# Mutating an antibody against an ABM domain protein

A phenylalanine on a strand of the target, an ABM domain-containing protein from Pseudomonadota, lies in a site that mixes hydrophobic side chains with glutamines and acidic residues. The binder is an antibody Fv. All structures and outcomes here are computed, and nothing has been measured.

Target: MLLLLAQLQAKTAARGEVKTILERLVASTQDEAGNIFYAVHQQQDQPDNFMVYELYRDQAACDVHLQSEPVTAALQGMEALLENPPVITFCDTLAHTSMKA

Starting design: VH: EVQLVQSGAEVKKPGESLKISCKGSGYNFMLHSMGWVRQMPGKGLEWMGLILPLNSNIEYSPSFQGQVTISADKSITTAYLQWSSLKASDTAMYYCARGLSFRNLALASWGQGTLVTVSS VL: DIVMTQTPLSSPVTLGQPASISCRSSQSLVDYNGNSQLSWLQQRPGQPPRLLIYEASNRASGVPDRFSGSGAGTDFTLKISRVEAEDVGVYYCMQTLQLPLTFGGGTKVEIK

Predicted structure:
Amino acid sequence: MLLLLAQLQAKTAARGEVKTILERLVASTQDEAGNIFYAVHQQQDQPDNFMVYELYRDQAACDVHLQSEPVTAALQGMEALLENPPVITFCDTLAHTSMKA
Amino acid sequence: EVQLVQSGAEVKKPGESLKISCKGSGYNFMLHSMGWVRQMPGKGLEWMGLILPLNSNIEYSPSFQGQVTISADKSITTAYLQWSSLKASDTAMYYCARGLSFRNLALASWGQGTLVTVSS
Amino acid sequence: DIVMTQTPLSSPVTLGQPASISCRSSQSLVDYNGNSQLSWLQQRPGQPPRLLIYEASNRASGVPDRFSGSGAGTDFTLKISRVEAEDVGVYYCMQTLQLPLTFGGGTKVEIK
Repeated sequence: MLLLLAQLQAKTAARGEVKTILERLVASTQDEAGNIFYAVHQQQDQPDNFMVYELYRDQAACDVHLQSEPVTAALQGMEALLENPPVITFCDTLAHTSMKA
Repeated sequence: EVQLVQSGAEVKKPGESLKISCKGSGYNFMLHSMGWVRQMPGKGLEWMGLILPLNSNIEYSPSFQGQVTISADKSITTAYLQWSSLKASDTAMYYCARGLSFRNLALASWGQGTLVTVSS
Repeated sequence: DIVMTQTPLSSPVTLGQPASISCRSSQSLVDYNGNSQLSWLQQRPGQPPRLLIYEASNRASGVPDRFSGSGAGTDFTLKISRVEAEDVGVYYCMQTLQLPLTFGGGTKVEIK
């Protein structure tokens, strides 16, 4: 399993719009067979900061997501809304709990 | 479909400036590196450098560092290669080529090439 | 810089016969995932290069199965099982393990 962690800092005035774009990405990612889990988080003490936790079966599944039209559109739409370019980090998953109801 | 469309052939004199372009379409321009490759007449391929449009990270081959400038305009999905002062030895075909994926730099798609001729 | 050495420089081949091109790197091309970061490109006369093989053995989209790549580490081979007229051109290996990206010197395949 492969983790992609994306960190985004919205401009304060655009925070709500960034949140909306990211929530739409959750919806579109629901249909991707290679995505195991996809969650958007907002930092409690710094609400302009968002973290996207993306778990994929493998690099090929991650590449399908990154090359998809919803991701392309989201990055284009957010270009002017962010303080800095997104920071992307890849990790191998070493261990995890069983999925719980 | 992925397409890389380069600007047209150029005929220049030594000392002139030049900026050539490569417009990408049909893929996520932000997340694929765009490389530049030189091919001198009758010679092999030489990697010049790349840009990742997401964060404007630019890496040059040591052979080309300080000799050219690589840039991109994300709003029109276009990468650029430019010279401030051309030399006759810059006469070559120049290709843009995009990386296969975010993490794989294999040159998966190529532009048609831009022939640059520099002569006095 | 990783030096890439191709042999032969020229490979005249009878139509319908196999061709084999060798590429050697000055150091291992294996990444931390165990993949060899070696690509093969084809350049037909008057055309831009085209990706044939990535990660030593994976055919790029639309590439006929008569092209196959093999090898790992420092020694790699591109094979064309049955050379067709359209396969005439120059073939390059390229390493994508580390910057600067570097190419082999090329192998010209031609029909004799």

Numbering runs sequentially along each chain. Every variant is made from, and compared with, the best so far, called the working design.

## Heavy-chain N28L

Heavy-chain Asn28 in CDR-H1 hydrogen-bonds to the backbone of target Leu66 and touches target Thr72. What does leucine do here?

Result: Predicted binding is greatly reduced, and the antibody cannot be placed reliably. Leucine's side chain cannot form the hydrogen bond, a likely cause.

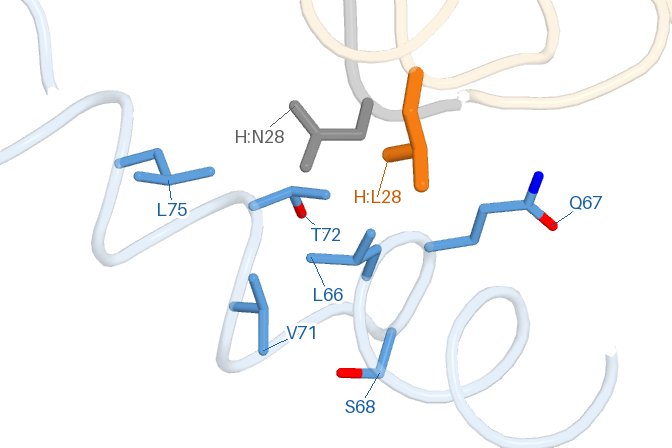
Heavy-chain N28L near target Leu66 and Thr72, with the old side chain gray, the new one orange and target residues blue. Throughout, dashed lines are the polar contacts of just the one model drawn; the text counts only contacts that most of the models share.

## Heavy-chain M30H + N55Y

Heavy-chain Met30 in CDR-H1 rests against target Leu75, and heavy-chain Asn55 in CDR-H2 against target Pro85. How do two aromatic replacements fare?

Result: The variant comes out far behind in the prediction, with no dependable pose. Either ring may crowd the surface.

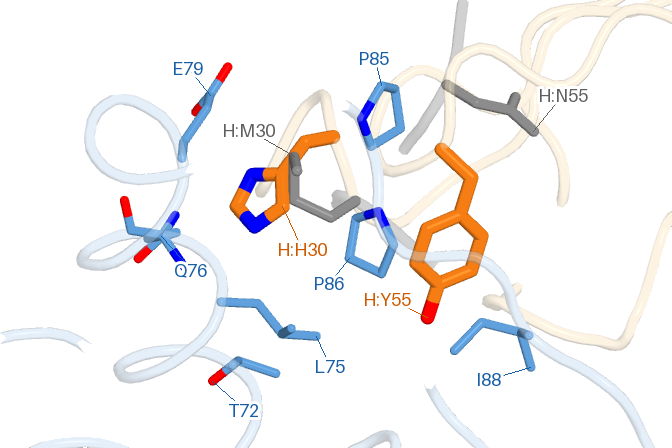
Heavy-chain M30H + N55Y near target Leu75, Glu79 and Pro85.

## Heavy-chain L100W + light-chain Y32W

Heavy-chain Leu100 in CDR-H3 hydrogen-bonds through its backbone to target Gln67, while light-chain Tyr32 in CDR-L1 grazes target Asp92. What if both become tryptophan?

Result: The pair is computed to be strongly unfavorable, leaving the complex uncertain. Added bulk at either position could be responsible.

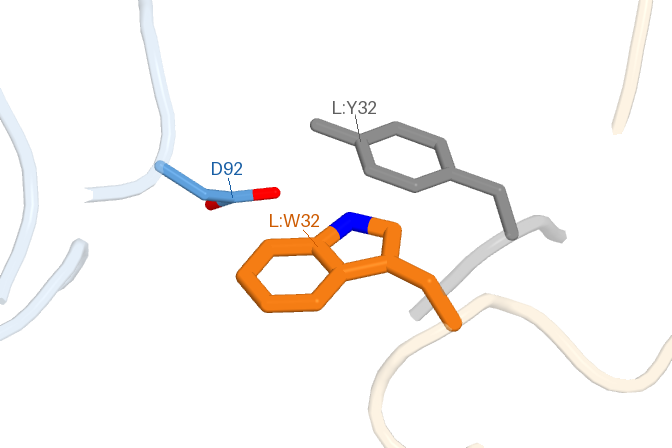
Light-chain Y32W near target Asp92.

## Light-chain N33H

Light-chain Asn33 in CDR-L1 has no consistent contact with the target. Does histidine change anything?

Result: Predicted binding is improved, and this becomes the working design. The histidine hydrogen-bonds to target Asp92, probably because its ring reaches a carboxylate that the shorter amide misses.

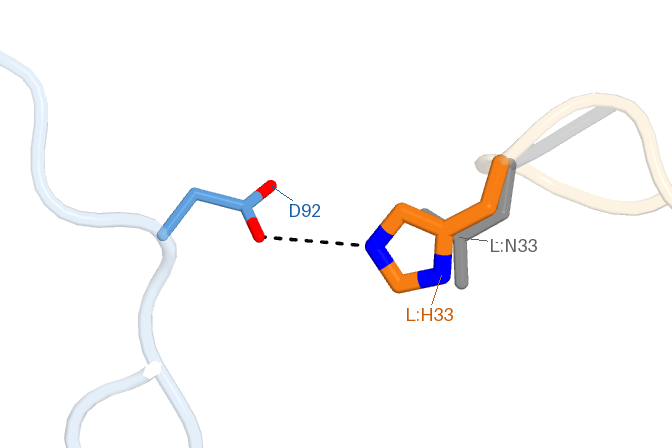
Light-chain N33H near target Asp92.

## Heavy-chain S101Y + R103L

In CDR-H3, heavy-chain Ser101 now hydrogen-bonds to target Asp63. Heavy-chain Arg103 hydrogen-bonds to target Gln59 and lies against target Phe90. What happens with tyrosine and leucine?

Result: The variant underperforms badly in silico and has no reliable placement. Leucine cannot reproduce arginine's hydrogen bond, and tyrosine may not fit serine's space.

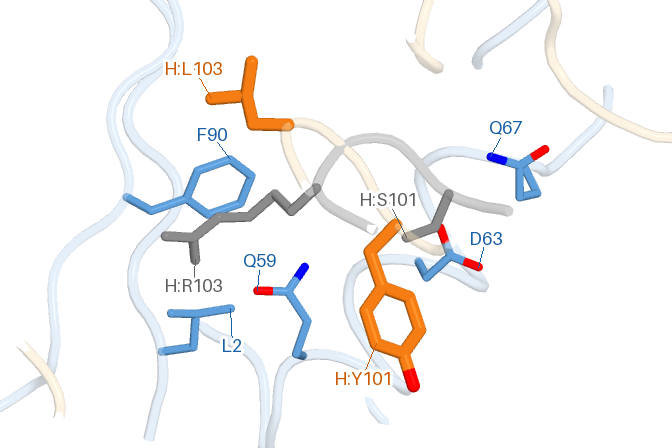
Heavy-chain S101Y + R103L near target Gln59, Asp63 and Phe90.

## Heavy-chain S101T

Heavy-chain Ser101 both touches and hydrogen-bonds to target Asp63. What does threonine's extra methyl group do?

Result: Predicted binding is essentially unchanged, so serine stays. Threonine touches target Asp63 without the hydrogen bond, suggesting that this bond is dispensable.

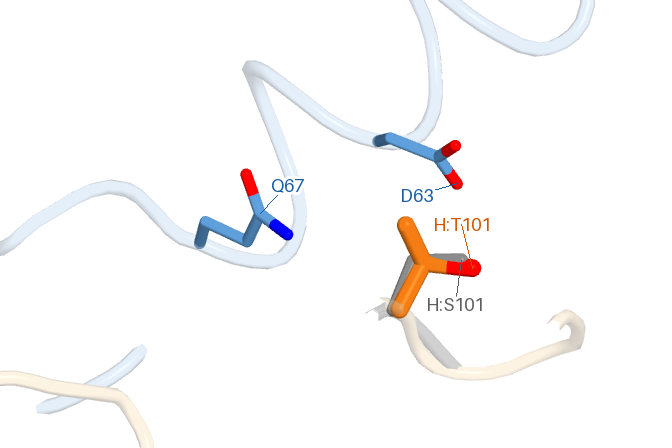
Heavy-chain S101T near target Asp63 and Gln67.

## Heavy-chain L100V + F102M

Heavy-chain Phe102 nestles against target Leu66, Ile88 and Phe90, while heavy-chain Leu100 makes its backbone bond to target Gln67. How do valine at 100 and methionine at 102 compare?

Result: The pair is predicted to impair binding. Methionine keeps target Ile88 and Phe90 but loses Leu66, and valine only brushes target Gln67. The bond from heavy-chain Ser101 to target Asp63 also disappears, so the whole loop may sit less snugly.

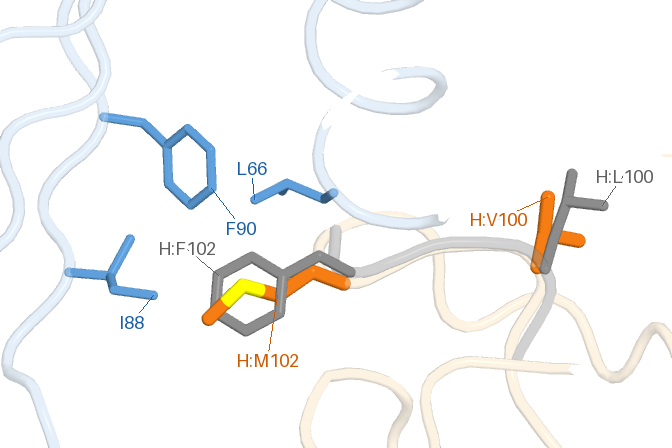
Heavy-chain L100V + F102M with target Leu66, Ile88 and Phe90.

## Heavy-chain Y27T + L54S

Heavy-chain Tyr27 in CDR-H1 makes no lasting target contact, whereas heavy-chain Leu54 in CDR-H2 leans on target Pro86. What if both become small and polar?

Result: Predicted binding is sharply reduced, and no trustworthy pose emerges. Serine may give up useful hydrophobic contact, or the tyrosine may be needed to shape its loop.

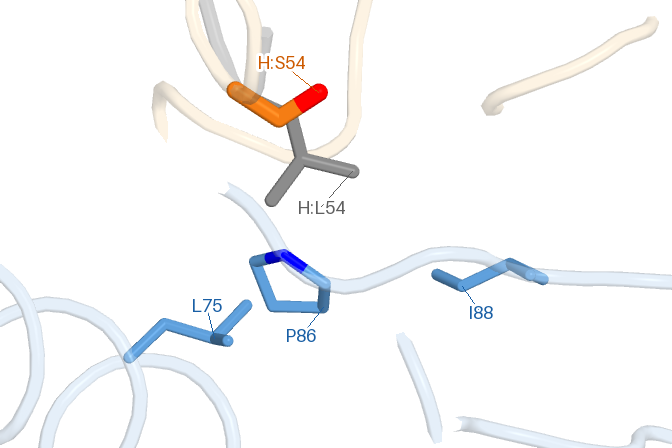
Heavy-chain L54S near target Leu75, Pro86 and Ile88, with the variant overlaid on the earlier design's pose.

## Heavy-chain F102V

The ring of heavy-chain Phe102 spans target Leu66, Ile88 and Phe90. How does valine do in its place?

Result: This single mutation is computed to be highly unfavorable, with the antibody's position unresolved. Valine is hydrophobic too, but probably too short to cover the patch.

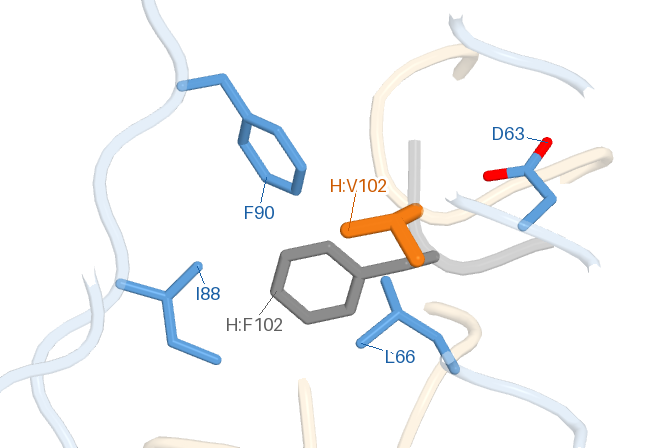
Heavy-chain F102V near target Leu66, Ile88 and Phe90.

## Heavy-chain L100K

Heavy-chain Leu100 meets target Gln67 through a backbone hydrogen bond. Does a charged side chain matter here?

Result: The variant comes out about level in the prediction and is not kept. Lysine only skims target Gln67, which suggests that neither the leucine side chain nor that bond is critical.

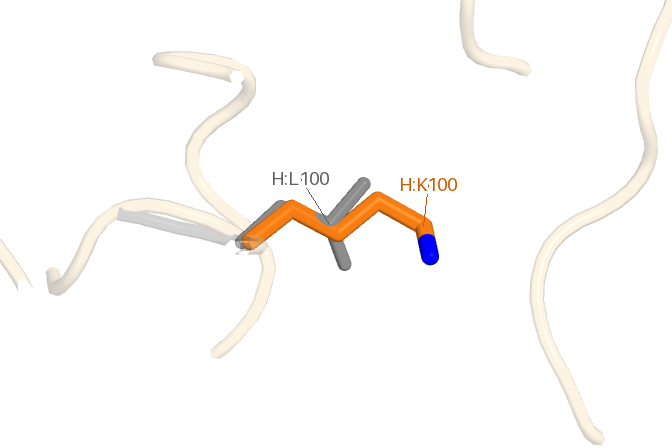
Heavy-chain L100K, with no target residue near enough to be drawn.

## Heavy-chain S101R + F102L

Heavy-chain Ser101 bonds to target Asp63, and heavy-chain Phe102 covers target Leu66, Ile88 and Phe90. What follows from arginine and leucine?

Result: The variant underperforms in silico. Arginine forms a salt bridge with target Asp63 and touches target Gln59, but heavy-chain Arg103 loses its bond to that glutamine, and leucine misses target Leu66. These losses apparently outweigh the new charge pair.

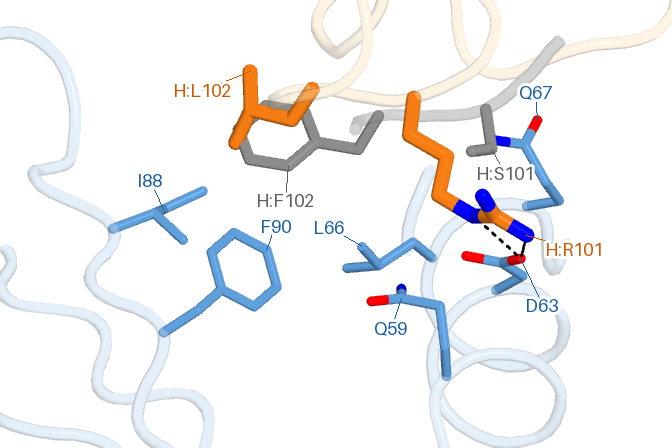
Heavy-chain S101R + F102L near target Gln59, Asp63, Leu66 and Phe90.

## Heavy-chain M30R + light-chain Y32R

Heavy-chain Met30 touches target Leu75, and light-chain Tyr32 now hydrogen-bonds to target Asp92. What does arginine do at both positions?

Result: The pair is predicted to improve binding and joins the working design. Heavy-chain Arg30 keeps target Leu75, adds Gln76 and forms a salt bridge with Glu79, while light-chain Arg32 has no persistent contact. A long stem with a positive tip plausibly suits this partly hydrophobic, partly acidic helix, though neither mutation is tested alone.

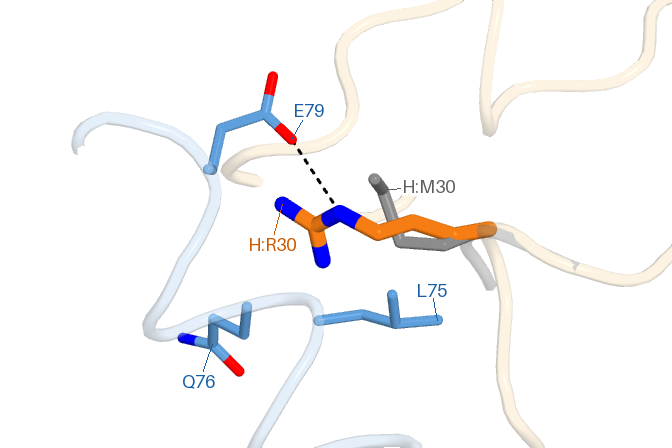
Heavy-chain M30R near target Leu75, Gln76 and Glu79.

## Heavy-chain H32L + S101T

Heavy-chain His32 in CDR-H1 lies against target Gln67, and heavy-chain Ser101 bonds to target Asp63. How do leucine and threonine fare together?

Result: This variant comes out ahead in the prediction and becomes the working design. Both residues keep their partners, although threonine lacks the hydrogen bond. Heavy-chain Asn28 now touches target Gln67 and hydrogen-bonds to it through the backbone. Since S101T alone is neutral in an earlier design, leucine may be helping CDR-H1 settle.

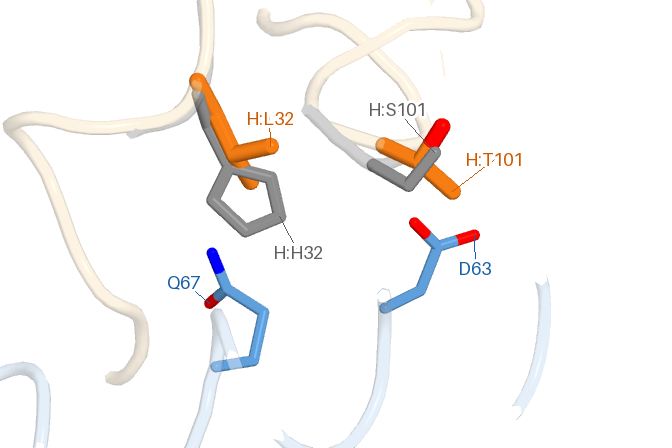
Heavy-chain H32L + S101T near target Asp63 and Gln67.

## Heavy-chain L32D + N55F

Heavy-chain Leu32 contacts target Gln67, and heavy-chain Asn55 contacts target Pro85. What about aspartate and phenylalanine?

Result: Predicted binding is heavily reduced, with no clear placement. Aspartate may be costly to shield from water, or the ring may be too large. Both variants with a ring at heavy-chain 55 fare poorly, but each carries a second mutation.

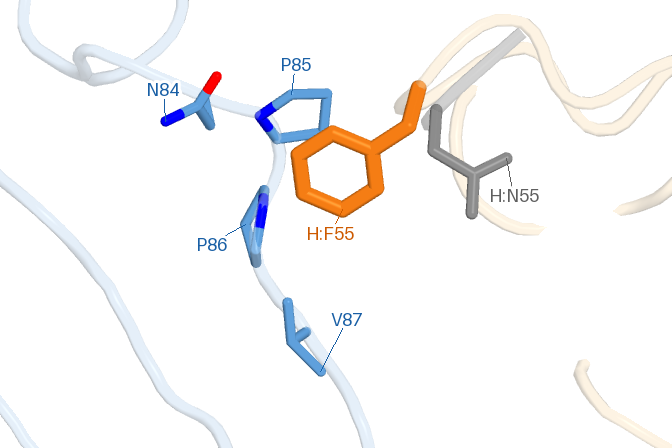
Heavy-chain N55F near target Pro85 and Pro86, with the variant overlaid on the earlier design's pose.

## Heavy-chain G99P + T101S

Heavy-chain Gly99 in CDR-H3 has no regular target contact, and heavy-chain Thr101 touches target Asp63. What does proline do alongside a return to serine?

Result: The combination is computed to be unfavorable. Serine regains its bond to target Asp63, but heavy-chain Arg103 loses its bond to target Gln59. Proline gains no contact and may distort the loop by restricting its backbone.

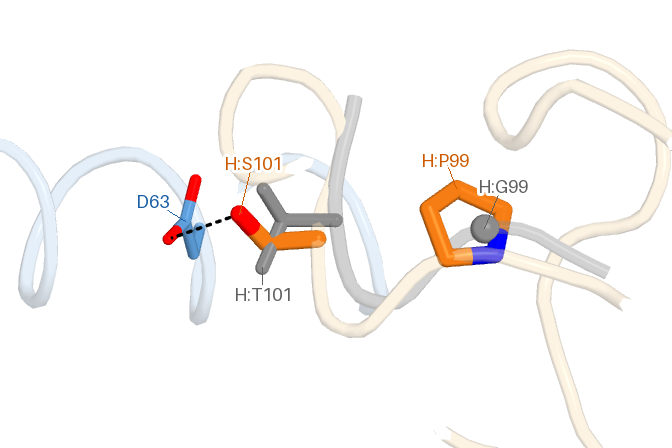
Heavy-chain G99P + T101S with target Asp63.

## Heavy-chain Y27Q

Heavy-chain Tyr27 now makes glancing contact with target Gln67. How does glutamine compare?

Result: It falls far behind in the prediction, and the pose becomes uncertain. So faint a contact does not explain this; the ring may instead support the shape of CDR-H1.

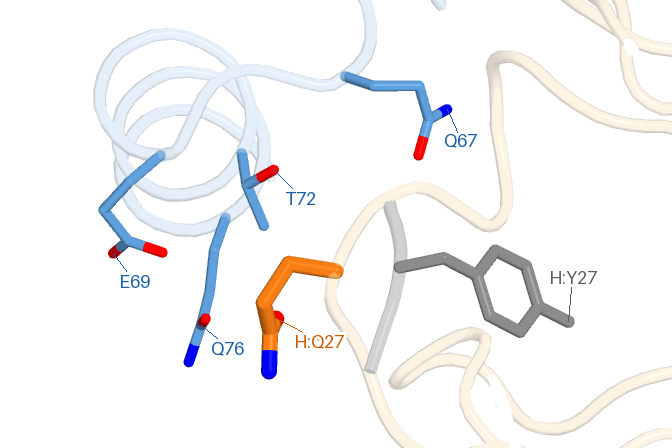
Heavy-chain Y27Q near target Gln67, Glu69 and Thr72, with the variant overlaid on the earlier design's pose.

## Light-chain H33R

Light-chain His33 by now only brushes target Asp92. What does arginine do opposite this acid?

Result: Predicted binding is about the same, and histidine stays. Arginine forms a salt bridge with target Asp92, but the cost of ordering and desolvating a long charged side chain may cancel the gain.

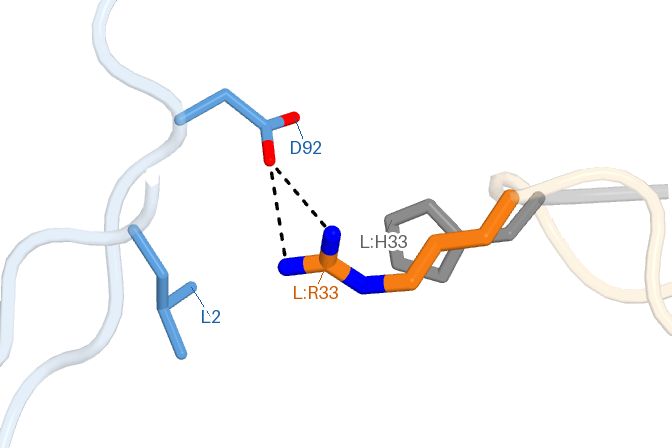
Light-chain H33R near target Leu2 and Asp92.

## Heavy-chain R30M + L32H

Heavy-chain Arg30 engages target Leu75, Gln76 and Glu79, and heavy-chain Leu32 touches target Gln67. What if both revert to their starting residues?

Result: The variant underperforms by a wide margin in silico. Methionine retains only target Leu75. Histidine still meets target Gln67, but heavy-chain Asn28 loses its contacts with that glutamine. This supports the two CDR-H1 mutations as a pair, without separating their contributions.

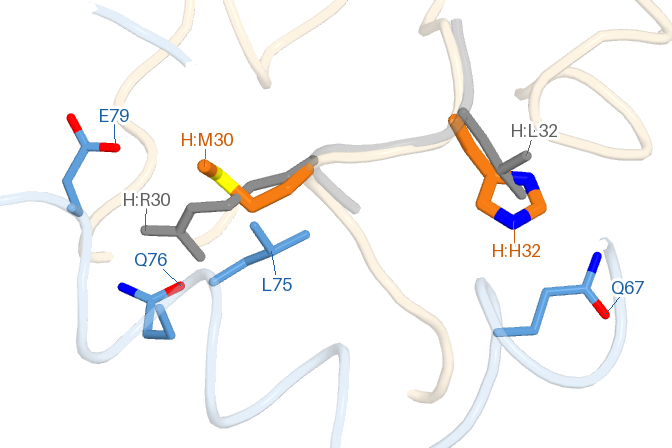
Heavy-chain R30M + L32H near target Gln67, Leu75, Gln76 and Glu79.

## Heavy-chain M30R + H32L + S101T with light-chain Y32R + N33H

These mutations define the best design overall. It far outperforms the start in silico, and its interface is predicted with confidence.

Final design: VH: EVQLVQSGAEVKKPGESLKISCKGSGYNFRLLSMGWVRQMPGKGLEWMGLILPLNSNIEYSPSFQGQVTISADKSITTAYLQWSSLKASDTAMYYCARGLTFRNLALASWGQGTLVTVSS VL: DIVMTQTPLSSPVTLGQPASISCRSSQSLVDRHGNSQLSWLQQRPGQPPRLLIYEASNRASGVPDRFSGSGAGTDFTLKISRVEAEDVGVYYCMQTLQLPLTFGGGTKVEIK

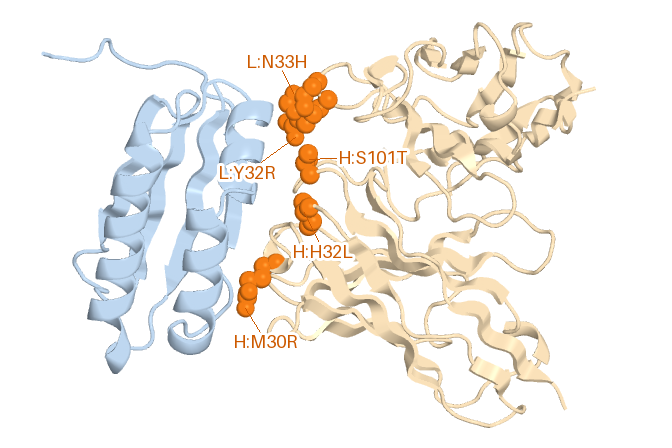
The final complex, with the target pale blue, the binder pale orange and side chains that differ from the start as orange spheres.

## What does this target want from a binder?

The predictions favor an interface carried by the heavy chain. Heavy-chain Phe102 covers target Leu66, Ile88 and Phe90, and every variant replacing it falls behind. Beside it, the favored designs have a small serine or threonine at heavy-chain 101, facing target Asp63, and retain heavy-chain Arg103 against target Gln59 and Phe90.

Along the target's helices, the predictions favor tyrosine at heavy-chain 27, a hydrogen-bonding asparagine at 28, and arginine at 30 combined with leucine at 32. Heavy-chain Leu54 and Asn55 cover the target's loop prolines. Heavy-chain Leu31 touches target Leu66 and Leu75, and heavy-chain framework Lys74 pairs with target Glu79, though neither position is varied. At light-chain 33, histidine or arginine can face target Asp92.

The predictions argue against shrinking heavy-chain Phe102, removing the amide of heavy-chain Asn28, or treating heavy-chain Tyr27 as expendable. Rings at heavy-chain 55 or 101, aspartate at 32 and proline at 99 are also suspect, on evidence from paired mutations only. A new salt bridge does not guarantee better predicted binding, especially when hydrophobic contact is lost alongside it.